The target was a response regulator from Actinomycetes.

Target sequence: MAATVLVVEDEKEIRELLRRYLERAGYAVVTTASGAEAVRLLGERAVDLTLLDLGLPDVDGDEVLREARERGAVPVVVLTARSTVEDRIHGLRLGADDYVAKPFSPTEVVLRVGAVLQRARGTAADAAQVSSYGGGRLRIDETRHW

Starting 90-residue minibinder: SRRRRRRRALREIREELEEEAEEAIKKAKNAEEALELMEKEMNKMQRKFFEKFPKDDDSDEATSEFYGVMLDIIEQIERFKKRRDDDDDD

In silico complex, binder last:
């Protein structure tokens, strides 16, 4: 049974590229250019992970992130055009499980989606063992892609 | 201008990736393998492109343009391998 990834991205080329790579990796993919639609989809469908661009034209991407976290603890990977440490910390403080700076490698995005999904599944299985480990997300290590 | 230089670089990158895609199509057994062969080259071109043309603050134009090129190459490979697979199913 394929995990469903919701891609929220207003740039057509980025949205389609992500869809193609995620589908090749075996995911079911739902895409939208609209933050308002993303919130609706999160309420209507079983979404296993949201890949979210915070720079949405219609709503504050922070609202979509909060809805994903509140409605079922759907893991969120944030896409960001800003690559500063402050930008990364901002996304993680809002509850994102990971971030990806633009420009990104689509292959890296797929790997990060998989890792986040695996952590969410593992966390559910052994939550008592690892519940405090997330505290380290305050400091981001950008070199972890080898 | 910077935009003009960027578009020239994108045309050169597209041409190079198209040639690499033709080689990958010849070597690979299916579209998935061909795309795997291309990923290293695509990542290299992406890195070189954005080192020379950093993104603007609130504009994803350079990013969208480059990913448009990547999408075109991916579609090229998928079309050729799909057609070849159909022919080989005799």
């Amino acid at each position: 049974m394929a995990a469903t990834v919701l891609v929220v991205e207003d740039e057509k080329e980025i949205r389609e590229l992500l869809r193609r790579y995620l589908e090749r990796a075996g995911y079911a993919v739902v895409t939208t250019a609209s933050g308002a639609e993303a919130v609706r989809l999160l309420g209507e469908r079983a979404v296993d992970l949201t890949l979210l661009d915070l720079g949405l034209p219609d709503v504050d991407g922070d609202e979509v992130l909060r809805e994903a976290r509140e409605r079922g603890a759907v893991p969120v990977v944030v896409l960001t055009a800003r690559s500063t440490v402050e930008d990364r910390i901002h996304g993680l403080r809002l509850g994102a499980d990971d971030y990806v700076a633009k420009p990104f490698s689509p292959t890296e995005v797929v790997l990060r989606v998989g890792a986040v999904l695996q952590r969410a599944r593992g966390t559910a299985a052994d939550a008592a063992q690892v519940s405090s480990y997330g505290g380290g997300r305050l400091r981001i290590d950008e070199t972890r892609h080898w | 201008s910077r935009r003009r230089r960027r578009r020239r670089a994108l045309r050169e990158i597209r041409e190079e990736l198209e040639e690499e895609a033709e080689e990958a199509i010849k070597k690979a057994k299916n579209a998935e393998e061909a795309l795997e062969l291309m990923e290293k080259e695509m990542n290299k071109m992406q890195r070189k492109f954005f080192e020379k043309f950093p993104k603007d603050d609130d504009s994803d134009e350079a990013t969208s343009e480059f990913y448009g090129v990547m999408l075109d190459i991916i579609e090229q490979i998928e079309r050729f391998k799909k057609r070849r697979d159909d022919d080989d199913d005799d």

All structures and binding effects here are model predictions, and experiments might show something different.

The first variant, I74K, replaced Ile74 in the binder's third helix, which rested against the target's Tyr21. Incorporating I74K was predicted to reduce affinity sharply relative to the starting design, which remained the running best. The variant had no reliable bound arrangement. Lysine probably suited this spot poorly because it traded a nonpolar contact for a positive charge near the target's Arg20 and Arg24.

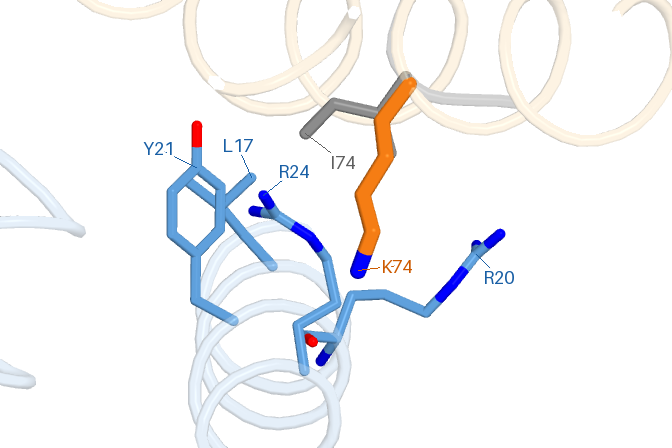
I74K laid onto the earlier design's pose, with the old side chain in gray, the new one in orange and the target's Leu17, Arg20, Tyr21 and Arg24 in blue. In every panel, a dashed line is a polar contact in that particular model; only those that persist from model to model count as bonds in the text.

K55M changed a binder loop lysine that hydrogen-bonded to the backbone of the target's Ala81 and lay against Ala81, Lys102 and Pro103. The modeled complex suggested that K55M left binding about the same, and it was not kept. Methionine retained the contacts with Lys102 and Pro103 but lost Ala81. A long, flexible side chain seemed to be enough here, with or without a charge.

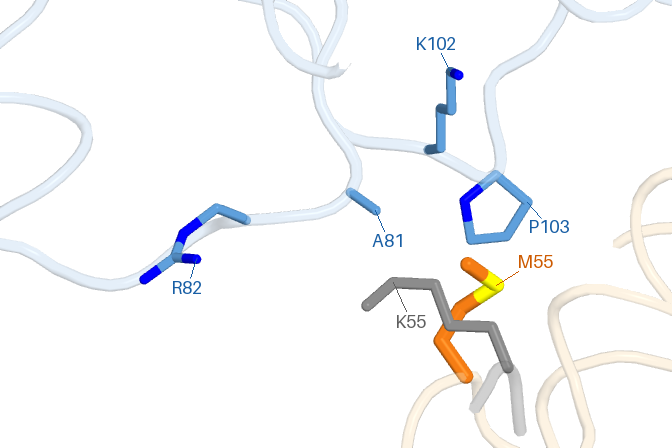
K55M beside the target's Ala81, Arg82, Lys102 and Pro103.

G68H added a side chain in the binder's third helix, where Gly68 only grazed the target's Glu13. The variant was predicted to associate less readily than the running best and was dropped. Histidine made no more of Glu13 than glycine had, and the binder's Lys55 lost its packing against Ala81. The ring may have added bulk without finding a partner.

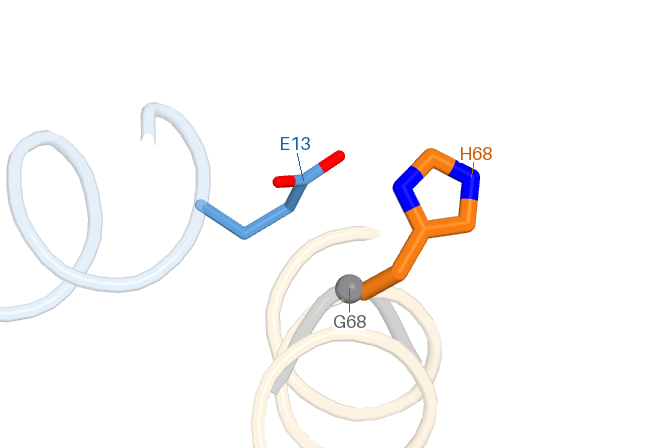
G68H near the target's Glu13.

T63F replaced Thr63, also in the third helix, which contacted the target's Ile14. Put simply, T63F made the binder stick more tightly in the prediction, and this variant became the running best. Phenylalanine lay against the target's Lys102 and Pro103, while the binder's Lys55 stopped packing against Ala81. The gain likely came from the ring reaching a proline and the hydrocarbon stem of a lysine, both good surfaces for an aromatic group.

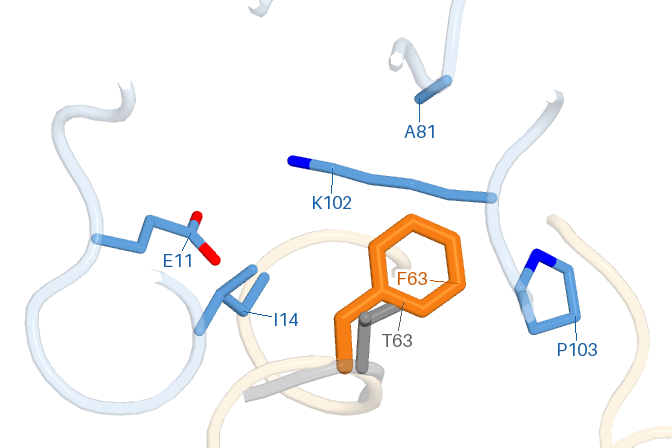
T63F among the target's Glu11, Ile14, Ala81, Lys102 and Pro103.

E36A, made on the T63F design, removed a glutamate in the binder's second helix that had no lasting contact with the target. Following E36A, the binder was expected to bind about as tightly as the running best, which was retained. Alanine found no steady partner either, so the position appeared to contribute little to the interface.

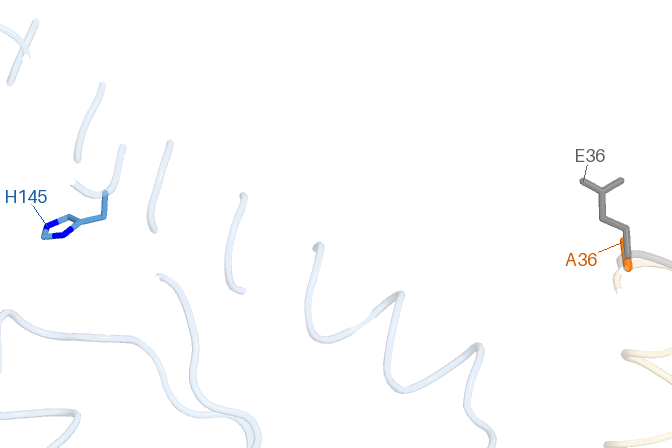
E36A with the target's His145.

L71T shortened Leu71 in the binder's third helix, which sat against Glu16 and Leu17 on a target helix. Incorporating L71T was predicted to lower affinity greatly, and it was discarded. No dependable complex emerged. Threonine is shorter, more polar and less favorable in a helix than leucine, so it probably left the target's Leu17 poorly covered.

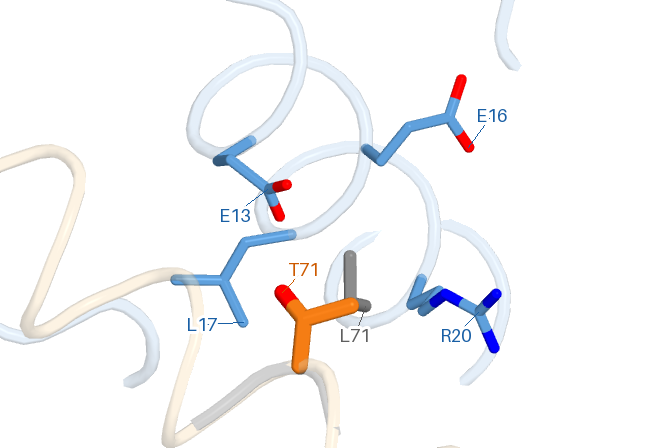
L71T facing the target's Glu13, Glu16, Leu17 and Arg20.

M42Y changed a methionine in the binder's second helix that only brushed the target's Tyr21. The modeling suggested that M42Y loosened binding considerably, so the running best stood. The variant could not be placed on the target with confidence. A rigid ring may not have fitted where flexible methionine did, a reminder that light contact need not mean spare room.

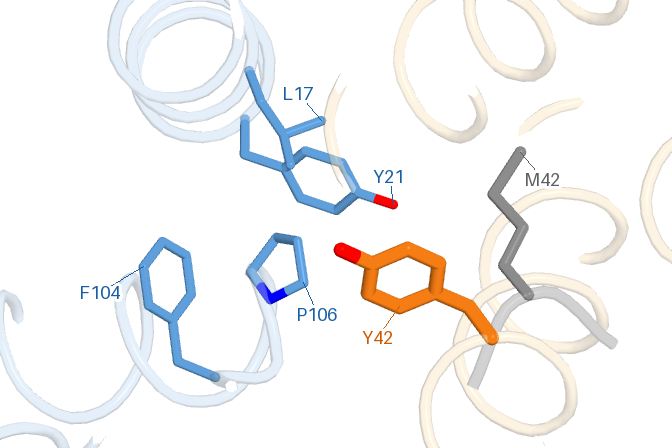
M42Y near the target's Leu17, Tyr21, Phe104 and Pro106.

F63Y added a hydroxyl to the binder's Phe63, which lay against the target's Lys102 and Pro103. This variant was predicted to associate less readily than the running best, and phenylalanine stayed. Tyrosine kept the same partners, and the binder's Leu71 gained contact with the target's Glu13, so lost contacts did not explain the result. The hydroxyl formed no hydrogen bond to the target and may have been costly to shield from water.

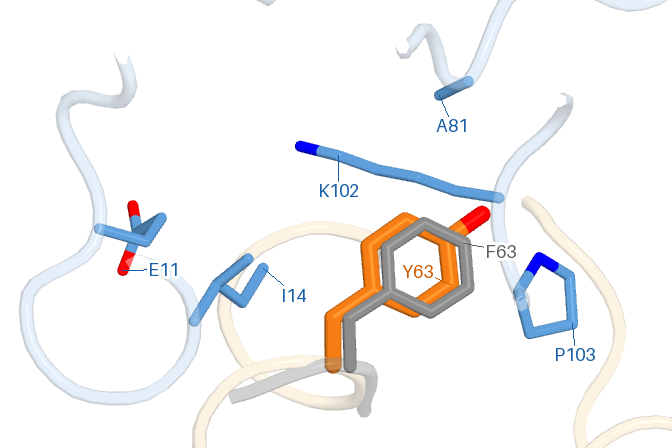
F63Y among the target's Glu11, Ile14, Ala81, Lys102 and Pro103.

K55Y returned to the binder's loop, where Lys55 now hydrogen-bonded to the target's Ser83 and the backbone of Lys102. In simple terms, K55Y made the modeled binder stick less tightly, and it was set aside. Tyrosine touched only Ala81 and replaced neither hydrogen bond. Since methionine had been tolerated earlier, the stiff ring was a likelier cause than the missing charge alone.

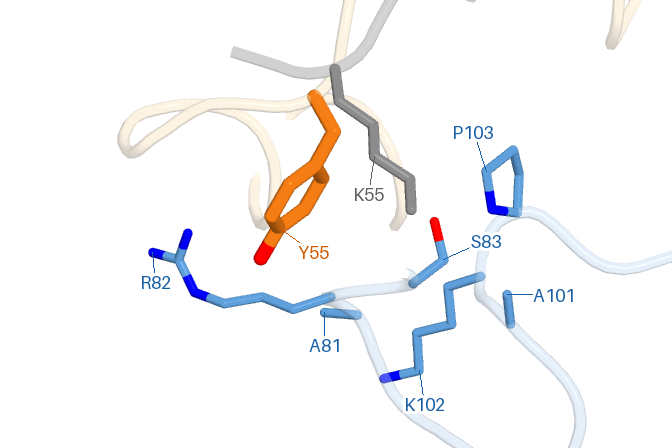
K55Y beside the target's Ala81, Ser83, Lys102 and Pro103.

Y67W enlarged Tyr67 in the binder's third helix, which contacted the target's Ile14, Leu17 and Phe104 and hydrogen-bonded to the Phe104 backbone. Following Y67W, the binder was expected to bind far less tightly, and the running best was unchanged. The model found no convincing way to dock it. The larger indole ring was probably too bulky for this stretch of the interface.

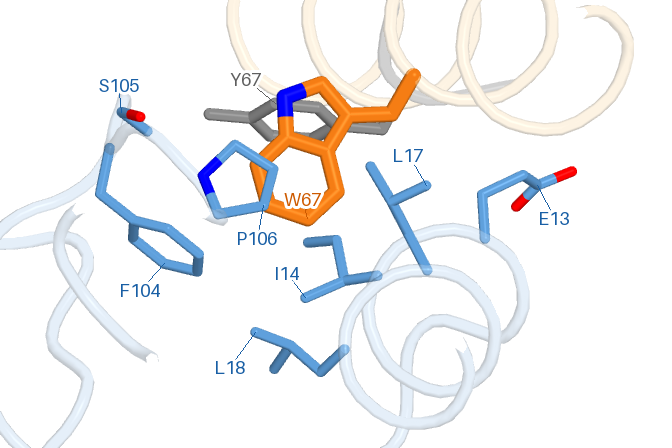
Y67W among the target's Glu13, Ile14, Leu17, Phe104 and Pro106.

Y67A cut the same tyrosine back to a methyl group, removing the ring that met the target's Ile14, Leu17 and Phe104 and the hydroxyl that bonded to its backbone. Incorporating Y67A was predicted to boost affinity greatly, and T63F+Y67A became the running best. Alanine sat against the target's Glu13 and Ile14. The binder's Asp60 gained contact with Glu11 and Ile14 and came near the like-charged Glu9, while its Glu75 stopped packing against Arg20. Taken with the tryptophan result, this suggested that bulk at position 67 kept the helix from settling against the target, at least with Phe63 one turn away.

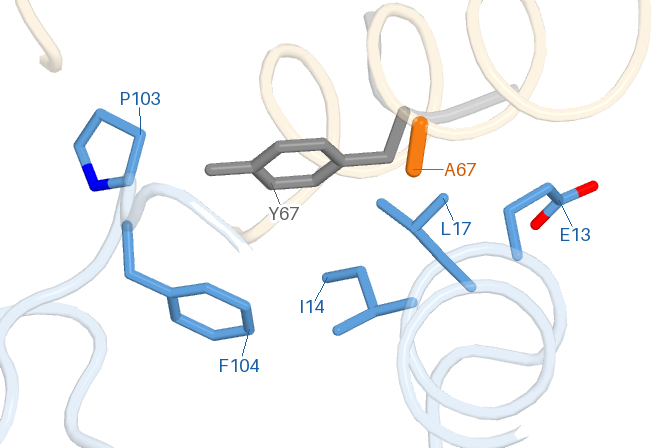
Y67A with the target's Glu13, Ile14, Leu17, Pro103 and Phe104.

K55M was tried again on T63F+Y67A, where the binder's Lys55 touched only the target's Ala81. The modeled complex suggested essentially no change in binding, and lysine was retained. Methionine lay against the target's Lys102 and Pro103, as it had before, apparently exchanging one modest contact for others of similar worth.

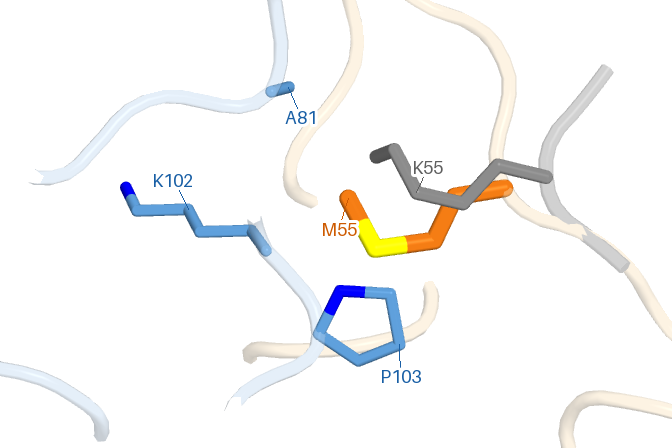
K55M beside the target's Ala81, Lys102 and Pro103.

Q46R replaced Gln46 in the binder's second helix, which hydrogen-bonded to the backbone of the target's Phe104. The variant was predicted to associate much less readily than the running best and was dropped. Arginine bonded to the Pro103 backbone instead and lay against Phe104 and Ser105. The binder's Ser64 gained contact with the target's Glu11, while its Asp60 drew away from Glu9 and Glu11. The longer, charged side chain may have shifted the binder out of a fit that glutamine's compact amide allowed.

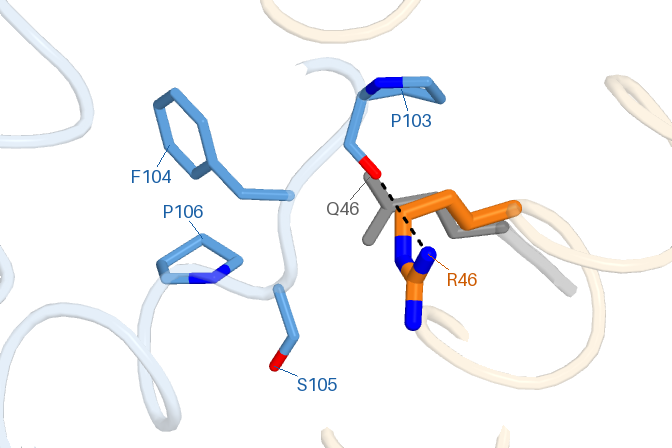
Q46R along the target's Pro103, Phe104, Ser105 and Pro106.

A31V enlarged an alanine in the binder's second helix that made no persistent contact with the target. Put simply, A31V left the binder sticking about as before in the prediction, and it was not carried forward. Valine also stayed clear of the target. The binder's Glu39 gained a salt bridge to Arg24 and lost its packing against Thr107, changes that may have offset each other.

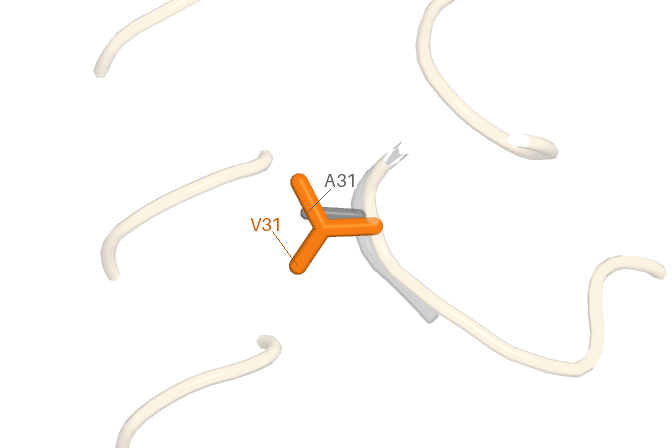
A31V with the old binder laid onto the new pose and no target residue close enough to be drawn.

D60E lengthened the binder's loop residue Asp60. It formed a salt bridge with the target's Lys102 and contacted Glu11, Ile14 and Lys102, despite lying near the acidic Glu9, Asp10, Glu11 and Asp53. Following D60E, the binder was expected to bind less tightly, so aspartate stayed. Glutamate touched only Ala81, and the binder's Glu39 lost its packing against Thr107. The shorter acid probably reached Lys102 within this acidic pocket in a way the longer one could not.

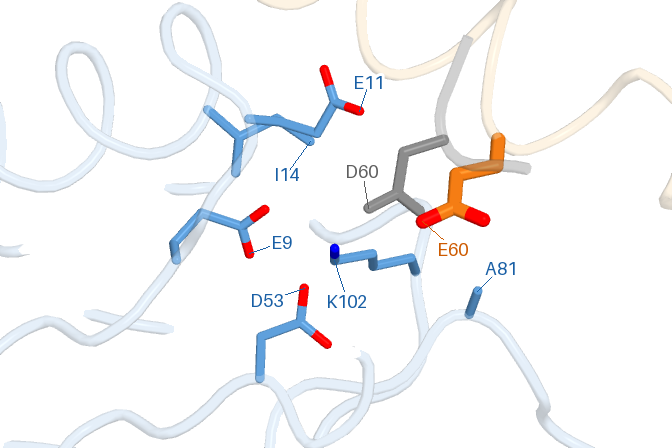
D60E near the target's Glu9, Glu11, Ile14, Asp53, Ala81 and Lys102.

S64Y replaced Ser64 in the binder's third helix, which hydrogen-bonded to the target's Glu13 and touched Ile14. Incorporating S64Y was predicted to reduce affinity severely, and it was discarded. The variant yielded no trustworthy binding geometry. As at position 67, a large ring likely crowded a face of the helix that needed to lie close to the target.

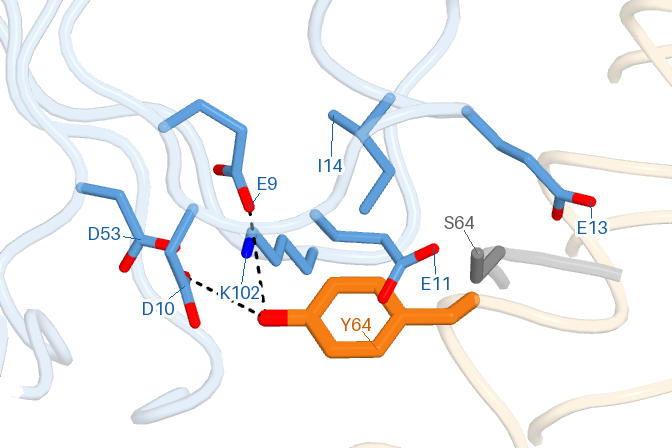
S64Y facing the target's Glu9, Asp10, Glu11, Glu13 and Ile14.

D56V changed a binder loop aspartate with no consistent target contact. The modeled complex suggested that D56V loosened binding, and the running best was kept. Valine made no steady contact either, but the binder's Asp60 lost its packing against the target's Ile14 and Lys102 and moved away from Glu9. The effect was probably indirect, with Asp56 helping to shape the loop that presented Asp60.

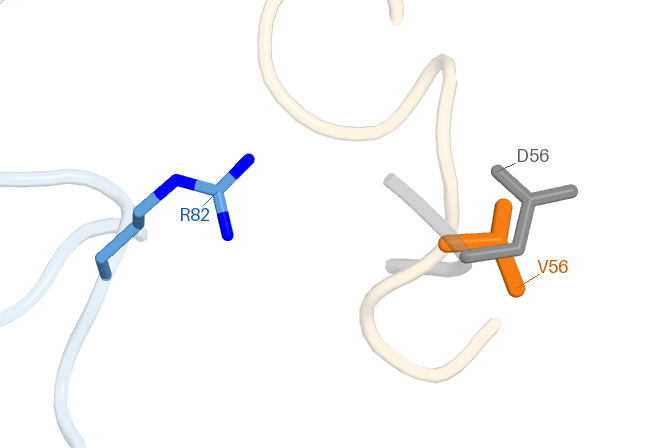
D56V near the target's Arg82.

The best design overall was T63F+Y67A, which had a confidently modeled interface and was predicted to bind far better than the starting design.

Final sequence: SRRRRRRRALREIREELEEEAEEAIKKAKNAEEALELMEKEMNKMQRKFFEKFPKDDDSDEAFSEFAGVMLDIIEQIERFKKRRDDDDDD

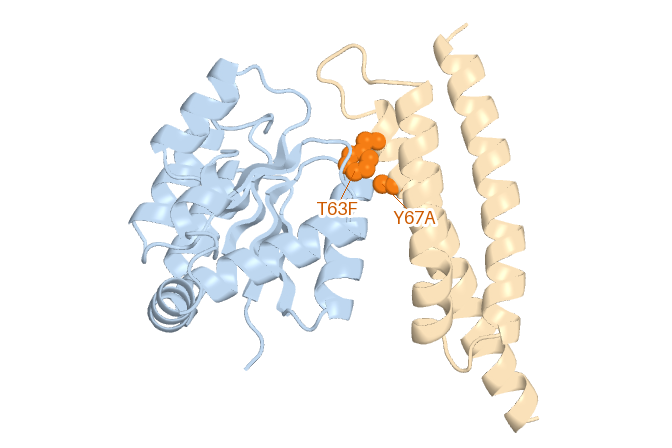
The whole final complex, with the target in pale blue, the binder in pale orange and the side chains changed by T63F+Y67A as orange spheres.

For this target, the predictions favored a binder helix that lay close to the target's Ile14, Leu17 and Tyr21, with side chains sized to the space available. Binder position 63 did best with phenylalanine, which in the final design reached the target's Ile14, Lys102, Pro103 and Phe104. Positions 64 and 67 favored small residues, serine and alanine, even though alanine gave up a hydrogen bond. Leu71 and Ile74 supplied nonpolar cover for the target's Leu17 and Tyr21.

Among polar contacts, the predictions favored keeping the binder's Gln46 for the target's Phe104 backbone and Asp60 for its Lys102, with Asp56 apparently supporting the loop. The final model also paired the binder's Glu75 and Glu78 with the target's Arg20, Glu32 with Arg24, and Asp58 with Arg82, although these were never varied. Binder positions 31 and 36 tolerated the substitutions tried, and position 55 accepted lysine or methionine.

The predictions argued against large rings at binder positions 42, 55, 64, 67 and 68, an added hydroxyl on Phe63, longer side chains at 46 and 60, and polar or charged replacements at 71 and 74.